Researcher: The site on this DUF4170 domain-containing protein, from unclassified Dolichocephalovirinae, mixes tryptophans and small nonpolar residues with charged side chains. How does a minibinder cover the greasy parts while accommodating the polar ones?

The target sequence is: MPDTYYVYGGEHPHPRDEAFRDPRKIIFVGSFTRREDARDAWKAYAWQTVDNALMRFHINTYDEMIVAHGKPVADLVVRASGATYS

The starting binder is: MNEEYITIKLRGLSLRVKRKYADAQIENFEDMIREFAASPGSLSEDDREMVKELKKAIEELEEKIK

Structure prediction before any mutation:
Amino acid sequence: MPDTYYVYGGEHPHPRDEAFRDPRKIIFVGSFTRREDARDAWKAYAWQTVDNALMRFHINTYDEMIVAHGKPVADLVVRASGATYS
Amino acid sequence: MNEEYITIKLRGLSLRVKRKYADAQIENFEDMIREFAASPGSLSEDDREMVKELKKAIEELEEKIK
């Protein structure tokens, strides 16, 4: 299965915490097979919100999302992407 | 309550950062630098300049929170 890079973000309640303040308010930006394409999309959103220290945008594969945020969040992002058959 | 702010410059913008969130702001800038560094061989000149500006902003924040 090719790598899929998910770009998403939201507010984190603690400066050094990877946990989202409200996983249901996660902003889904896009999913990409090339990290360079993910970076271009990520850059636009990260730059627009750079003045909010608690707003963080990420580029992660599914497995990386599980490590960083846990499986429930990873599944929410994947569902938002529409990448799985329903 | 009176919140202390630190002002830093980033690419011509003045950012007002609450002192209690300075570490989070540094982490965010470091994450952005890491994302640019993770892409093999495809950084534009603007991307490289942005990385330089992010590093300067980190240095400014670290100095001002001493």

Modeller: Every structure and binding outcome discussed here is a computational prediction, not a measurement. The binder's first helix runs from target Pro15 and Arg16 across to Trp42 and Arg39. Its first strand meets target Trp47 and Val50, and its second helix faces target Arg39, Lys43 and Trp47.

Researcher: Taking each binder substitution against the current lead, initially this starting design, what about leucine in place of Asp23?

Modeller: Asp23, in the first helix, has no consistent contact with the target. The design ranks about the same. Leucine finds no partner either, which probably explains the indifference, so aspartate stays.

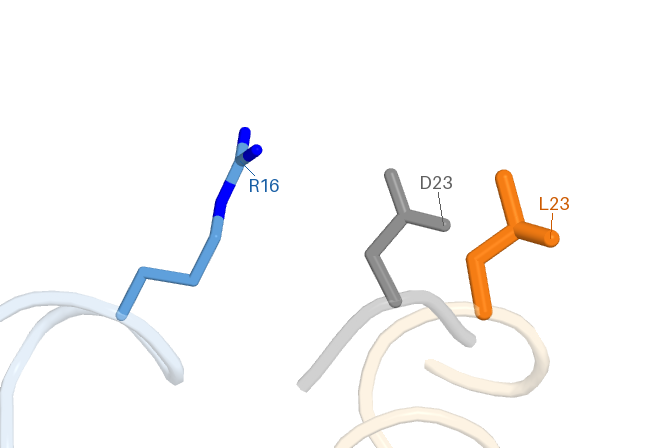
Leucine in place of Asp23 near target Arg16, with the old side chain gray, the new one orange and target residues blue. Throughout, dashed lines are the polar contacts of just the one model drawn; the discussion ignores those that don't recur across predictions.

Researcher: And aspartate in place of Asn28, with tyrosine in place of Met50?

Modeller: Asn28, in the first helix, rests against target Arg56; Met50, in the second, against target Lys43 and Trp47. The pair is expected to hurt and is dropped. No reliable bound arrangement emerges, so contacts cannot show which substitution is responsible.

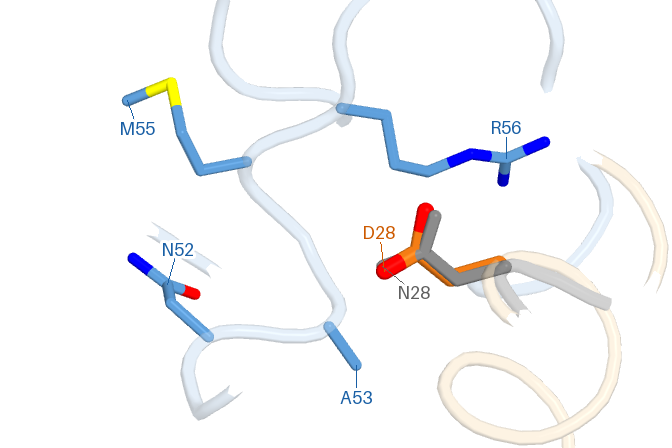
Aspartate in place of Asn28, with target Ala53, Met55 and Arg56.

Researcher: What about isoleucine in place of Leu15 and leucine in place of Asp31?

Modeller: Leu15, on the second strand, grazes target Val50 and Asp51, while Asp31, in the first helix, forms a salt bridge with target Arg56. Predicted affinity is higher, making this the current lead. Ile15 meets target Asp51, and Leu31 lies against target Pro15 and Arg56. Binder Asn28 leaves that arginine and hydrogen-bonds to the target backbone at Ala53 and Met55. Packing and backbone bonds plausibly outweigh the salt bridge, though neither substitution earns credit alone.

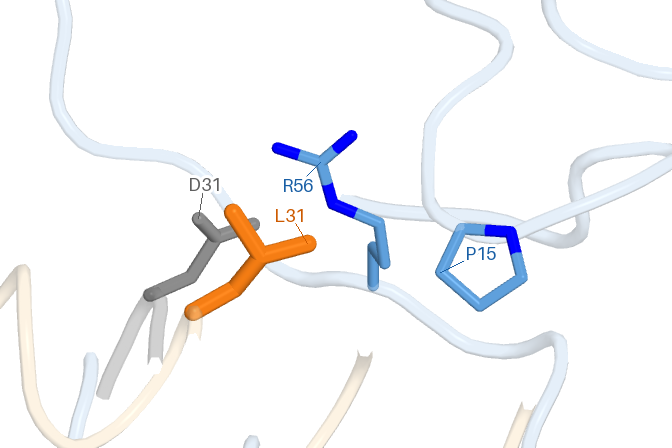
Leucine in place of Asp31, with target Pro15 and Arg56.

Researcher: Glycine in place of Gln25, together with tryptophan in place of Glu27?

Modeller: Both sit in the first helix. Gln25 hydrogen-bonds to the backbone of target Val50 and touches Ala53; Glu27 contacts target Pro15 and pairs with Arg16. This design ranks worse and is set aside. Trp27 keeps both neighbours without the salt bridge, Gly25 hardly reaches the target, and binder Leu10, Ala24 and Phe29 lose contacts. The missing polar bonds, or glycine's poor helix propensity, may contribute.

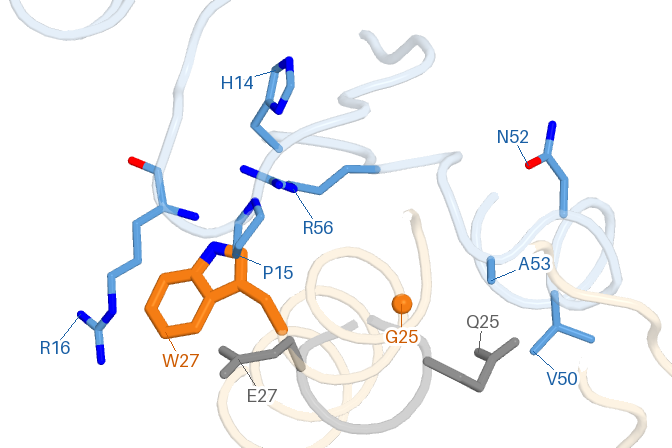
Tryptophan in place of Glu27 and glycine in place of Gln25, with target Pro15, Arg16, Val50 and Ala53.

Researcher: How about lysine in place of Leu43 and tyrosine in place of Asp46?

Modeller: Leu43, in a loop, brushes target Arg39, and Asp46, in the second helix, forms a salt bridge with target Lys43. The predicted loss is large, so neither is kept. The binder cannot be placed confidently. Adding positive charge while removing an acid probably suits this basic patch poorly.

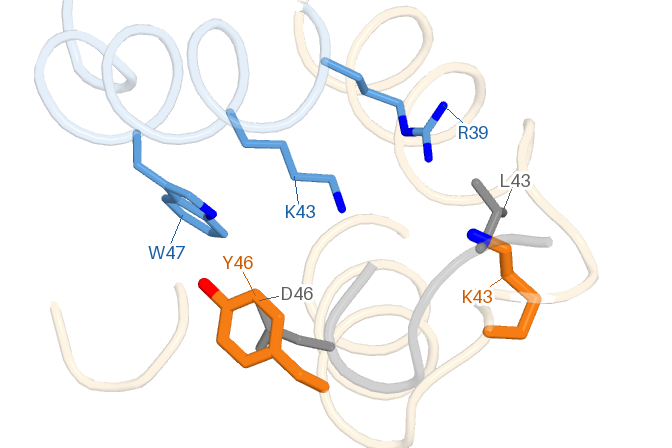
Lysine in place of Leu43 and tyrosine in place of Asp46, with target Arg39, Lys43 and Trp47.

Researcher: What does histidine in place of Phe36 do?

Modeller: Phe36, late in the first helix, lies against target Arg39, Trp42 and Lys43. Histidine is favored by the calculation and joins the current lead. It still touches target Trp42 and Lys43, hydrogen-bonds to Trp47, and bonds through its backbone to Arg39. Binder Met32 and Leu54 also gain contact with target Trp47. A smaller, polar ring may let the surfaces settle together.

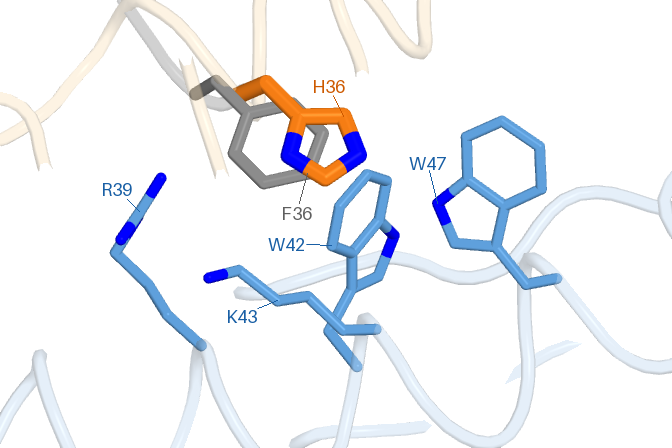
Histidine in place of Phe36, with target Arg39, Trp42, Lys43 and Trp47.

Researcher: And leucine in place of His36, given that packing and those hydrogen bonds?

Modeller: Predicted affinity is essentially unchanged, and histidine stays. Leucine contacts target Trp42 and Lys43 but makes neither bond. This suggests that histidine's advantage over phenylalanine owes more to size or fit than to hydrogen bonding.

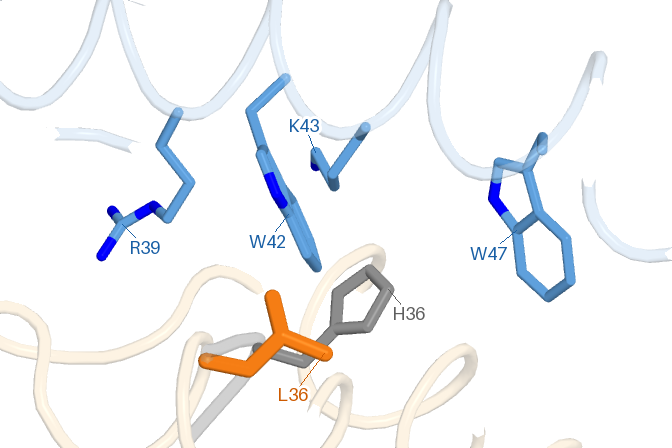
Leucine in place of His36, with target Arg39, Trp42, Lys43 and Trp47.

Researcher: What about valine in place of Glu27?

Modeller: Glu27 touches target Pro15 and Arg16, forming a salt bridge with the latter. The design ranks better and becomes the current lead. Valine nestles against target His14, Pro15 and Arg16, and binder Asn28 also reaches the proline. Compact nonpolar packing seems more valuable on this loop than a charge pair, for which water competes.

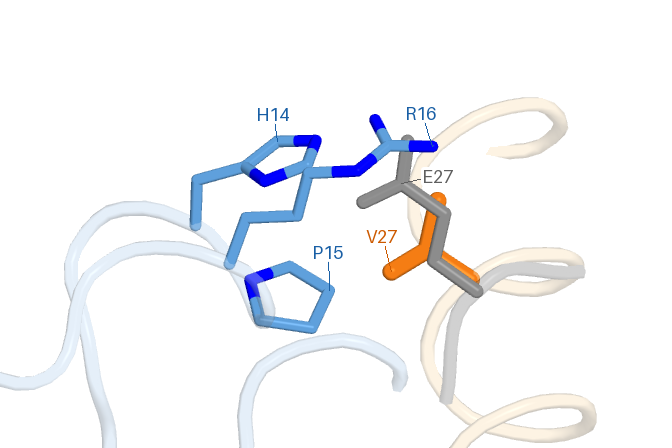
Valine in place of Glu27, with target His14, Pro15 and Arg16.

Researcher: Lysine in place of Arg11, plus methionine in place of Gln25?

Modeller: Arg11, in a loop, leans on target Trp47, while Gln25 bonds to the backbone of target Val50 and touches Ala53. Predicted affinity is lower, so both originals stay. Lys11 preserves the tryptophan contact; Met25 touches target Asp51 and Ala53 but loses the hydrogen bond. That loss is a likely cause, although it is not isolated.

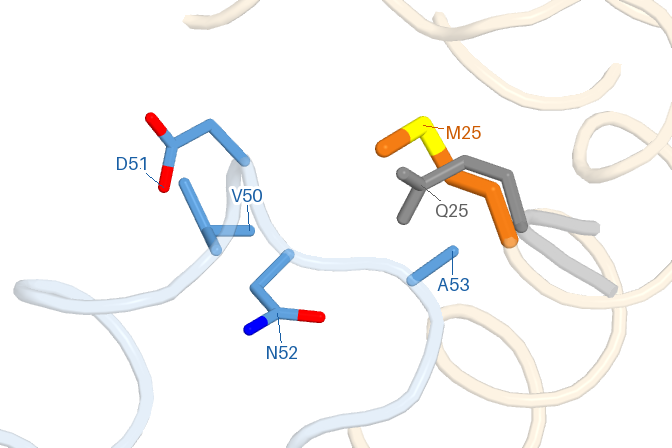
Methionine in place of Gln25, with target Val50, Asp51 and Ala53.

Researcher: How do histidine in place of Asp47 and tyrosine in place of Leu54 fare?

Modeller: From the second helix, Asp47 forms salt bridges with target Arg39 and Lys43, and Leu54 touches target Trp47. The pair is strongly disfavored by the calculation and is discarded. Without a dependable model of the complex, lost charge pairing and crowding by tyrosine are only possibilities.

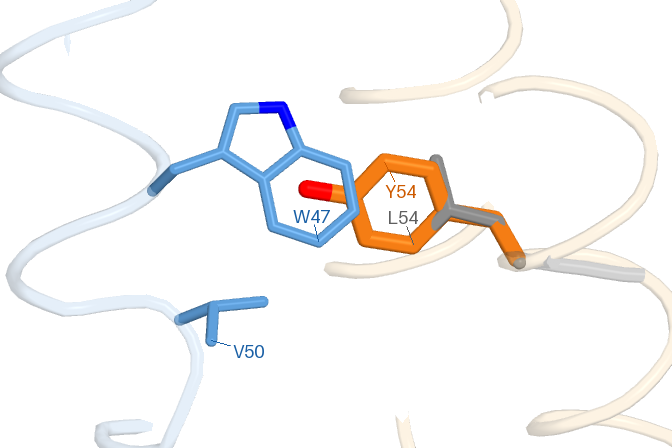
Tyrosine in place of Leu54, overlaid on the earlier design's pose, with target Trp47 and Val50.

Researcher: What about tyrosine in place of Asn28?

Modeller: Asn28 now touches target Pro15 and Ala53 and hydrogen-bonds to the target backbone at Ala53 and Met55. The design ranks far worse, so asparagine stays. Tyrosine contacts target Pro15, Val50, Ala53 and Arg56, but both bonds vanish, and binder Tyr21 and Val27 lose contacts. A bulky ring apparently cannot replace a small amide that satisfies backbone polar groups.

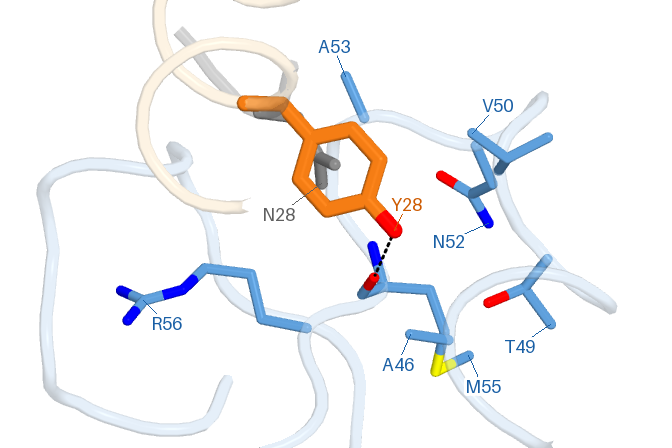
Tyrosine in place of Asn28, with target Val50, Ala53, Met55 and Arg56.

Researcher: And leucine in place of Tyr21, with glutamine in place of Glu35?

Modeller: Tyr21, in a loop, touches target Leu54. Glu35, in the first helix, lies against target Trp42 and Ile59 and holds target Arg39 by a salt bridge and a backbone hydrogen bond. Together they bring a predicted gain and enter the current lead. Gln35 keeps everything except the salt bridge, Leu21 skims target Ala53, and binder Gln25 adds a bond to that alanine's backbone. The helix may seat better, but the two effects cannot be separated.

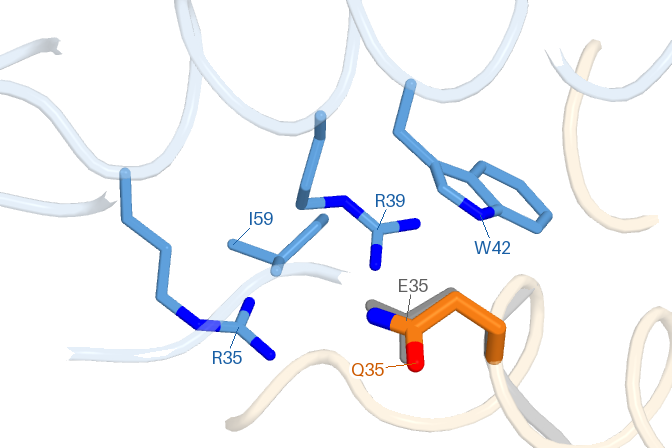
Glutamine in place of Glu35, with target Arg35, Arg39, Trp42 and Ile59.

Researcher: Aspartate in place of Ser39?

Modeller: Ser39, in the loop between the helices, now only grazes target Arg39. The ranking hardly moves, and serine stays. Aspartate gains a salt bridge with target Arg35, perhaps too exposed to water to matter.

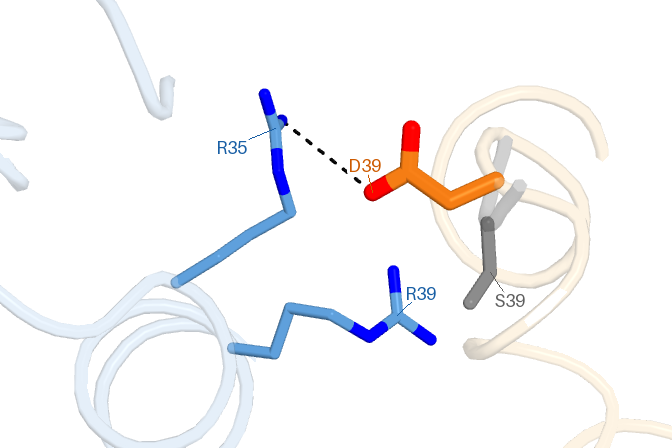
Aspartate in place of Ser39, with target Arg35 and Arg39.

Researcher: What about phenylalanine in place of Leu10 and tryptophan in place of Leu31?

Modeller: Leu10, on the first strand, covers target Trp47 and Val50; Leu31 covers target Pro15 and Arg56. The pair is expected to hurt greatly and is left out. The binder's placement becomes uncertain. Either ring might be too large for the space leucine fills.

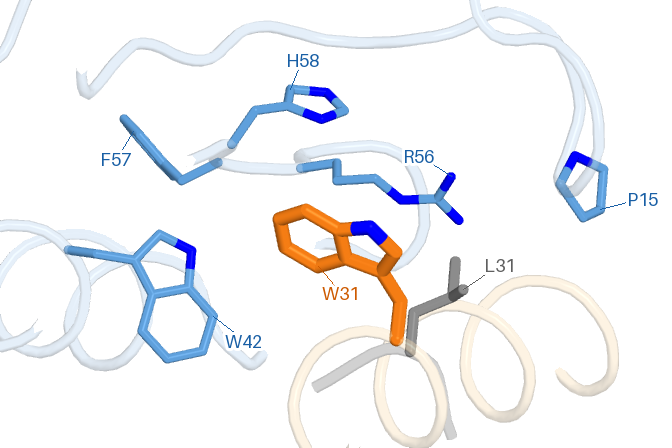
Tryptophan in place of Leu31, with target Pro15, Trp42 and Arg56.

Researcher: Leucine in place of Met32, along with lysine in place of Leu54?

Modeller: Met32 reaches from the first helix to target Ala46, Trp47 and Val50, and binder Leu54 meets the same tryptophan. Predicted affinity is much lower, and the current lead stands. No trustworthy arrangement is available to explain why. Branched leucine may fit less well than flexible methionine, or lysine may bring charge into a nonpolar cluster.

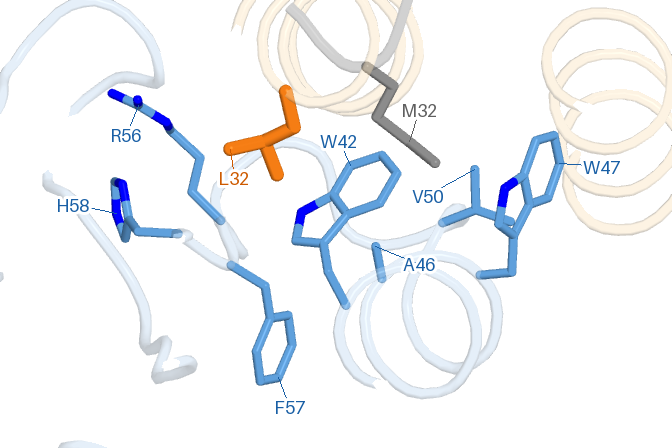
Leucine in place of Met32, overlaid on the earlier design's pose, with target Ala46, Trp47 and Val50.

Researcher: How does lysine in place of Ala38 fare?

Modeller: Ala38, in a loop, hydrogen-bonds through its backbone to target Arg39. The calculation has no clear preference, so alanine remains. Lysine makes only glancing contact with that arginine, suggesting that the bond contributes little.

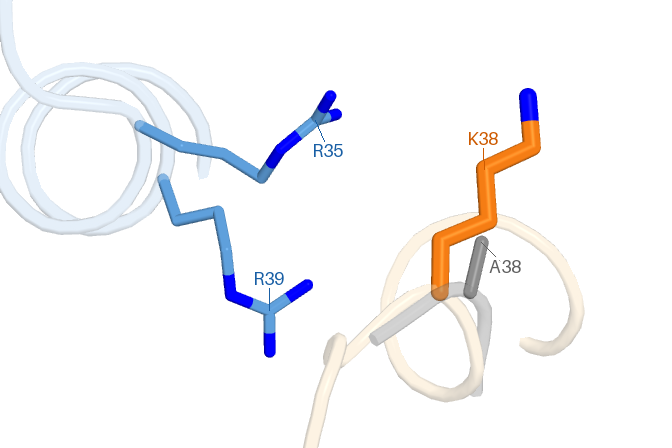
Lysine in place of Ala38, with target Arg35 and Arg39.

Researcher: And threonine in place of Ser14, with lysine in place of Met50?

Modeller: Ser14, on the second strand, has no lasting target contact, while Met50 touches target Trp47. The design ranks about level and is not adopted. Thr14 remains unengaged, and Lys50 keeps the tryptophan contact, probably through its hydrocarbon stem.

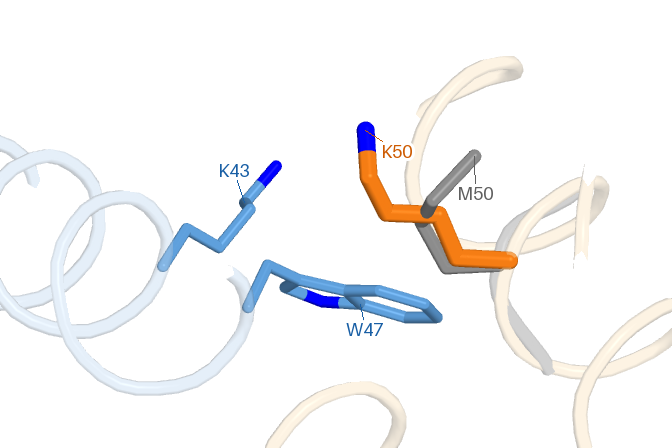
Lysine in place of Met50, with target Lys43 and Trp47.

Researcher: Which design is best overall, and what does this target want?

Modeller: The best carries Ile15, Leu21, Val27, Leu31, Gln35 and His36. It ranks far better than the start, and its predicted interface is confident.

Its sequence is: MNEEYITIKLRGLSIRVKRKLADAQIVNFELMIRQHAASPGSLSEDDREMVKELKKAIEELEEKIK

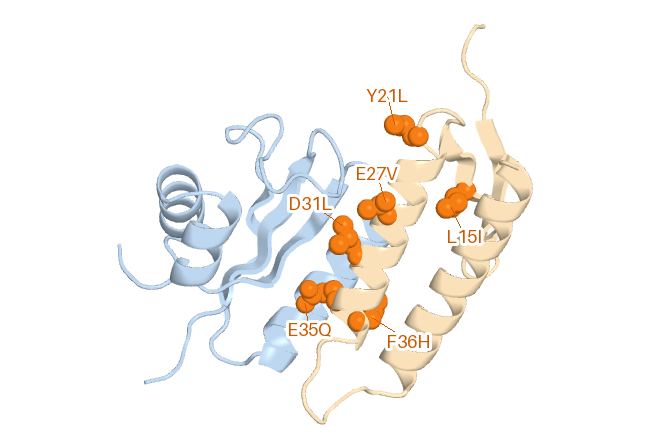
The whole final complex, with the target pale blue, the binder pale orange and side chains that differ from the start as orange spheres.

Modeller: The predictions favor amides at binder positions 25 and 28, bonding to the target backbone at Val50, Ala53 and Met55. Beside them, they favor modest nonpolar side chains, Val27 and Leu31, around target Pro15. Binder Gln35 and either histidine or leucine at position 36 cover target Trp42. Binder Leu10, Met32 and Leu54 give target Trp47 nonpolar neighbours, while binder Asp46 and Asp47 answer the basic patch of target Arg39 and Lys43.

The predictions disfavor tyrosine at position 28. They also disfavor designs that remove Gln25 or those acids, or put rings or charge in place of the interface leucines, though that evidence comes from paired substitutions. Elsewhere, a salt bridge alone is not expected to help as much as a close fit and satisfied backbone groups.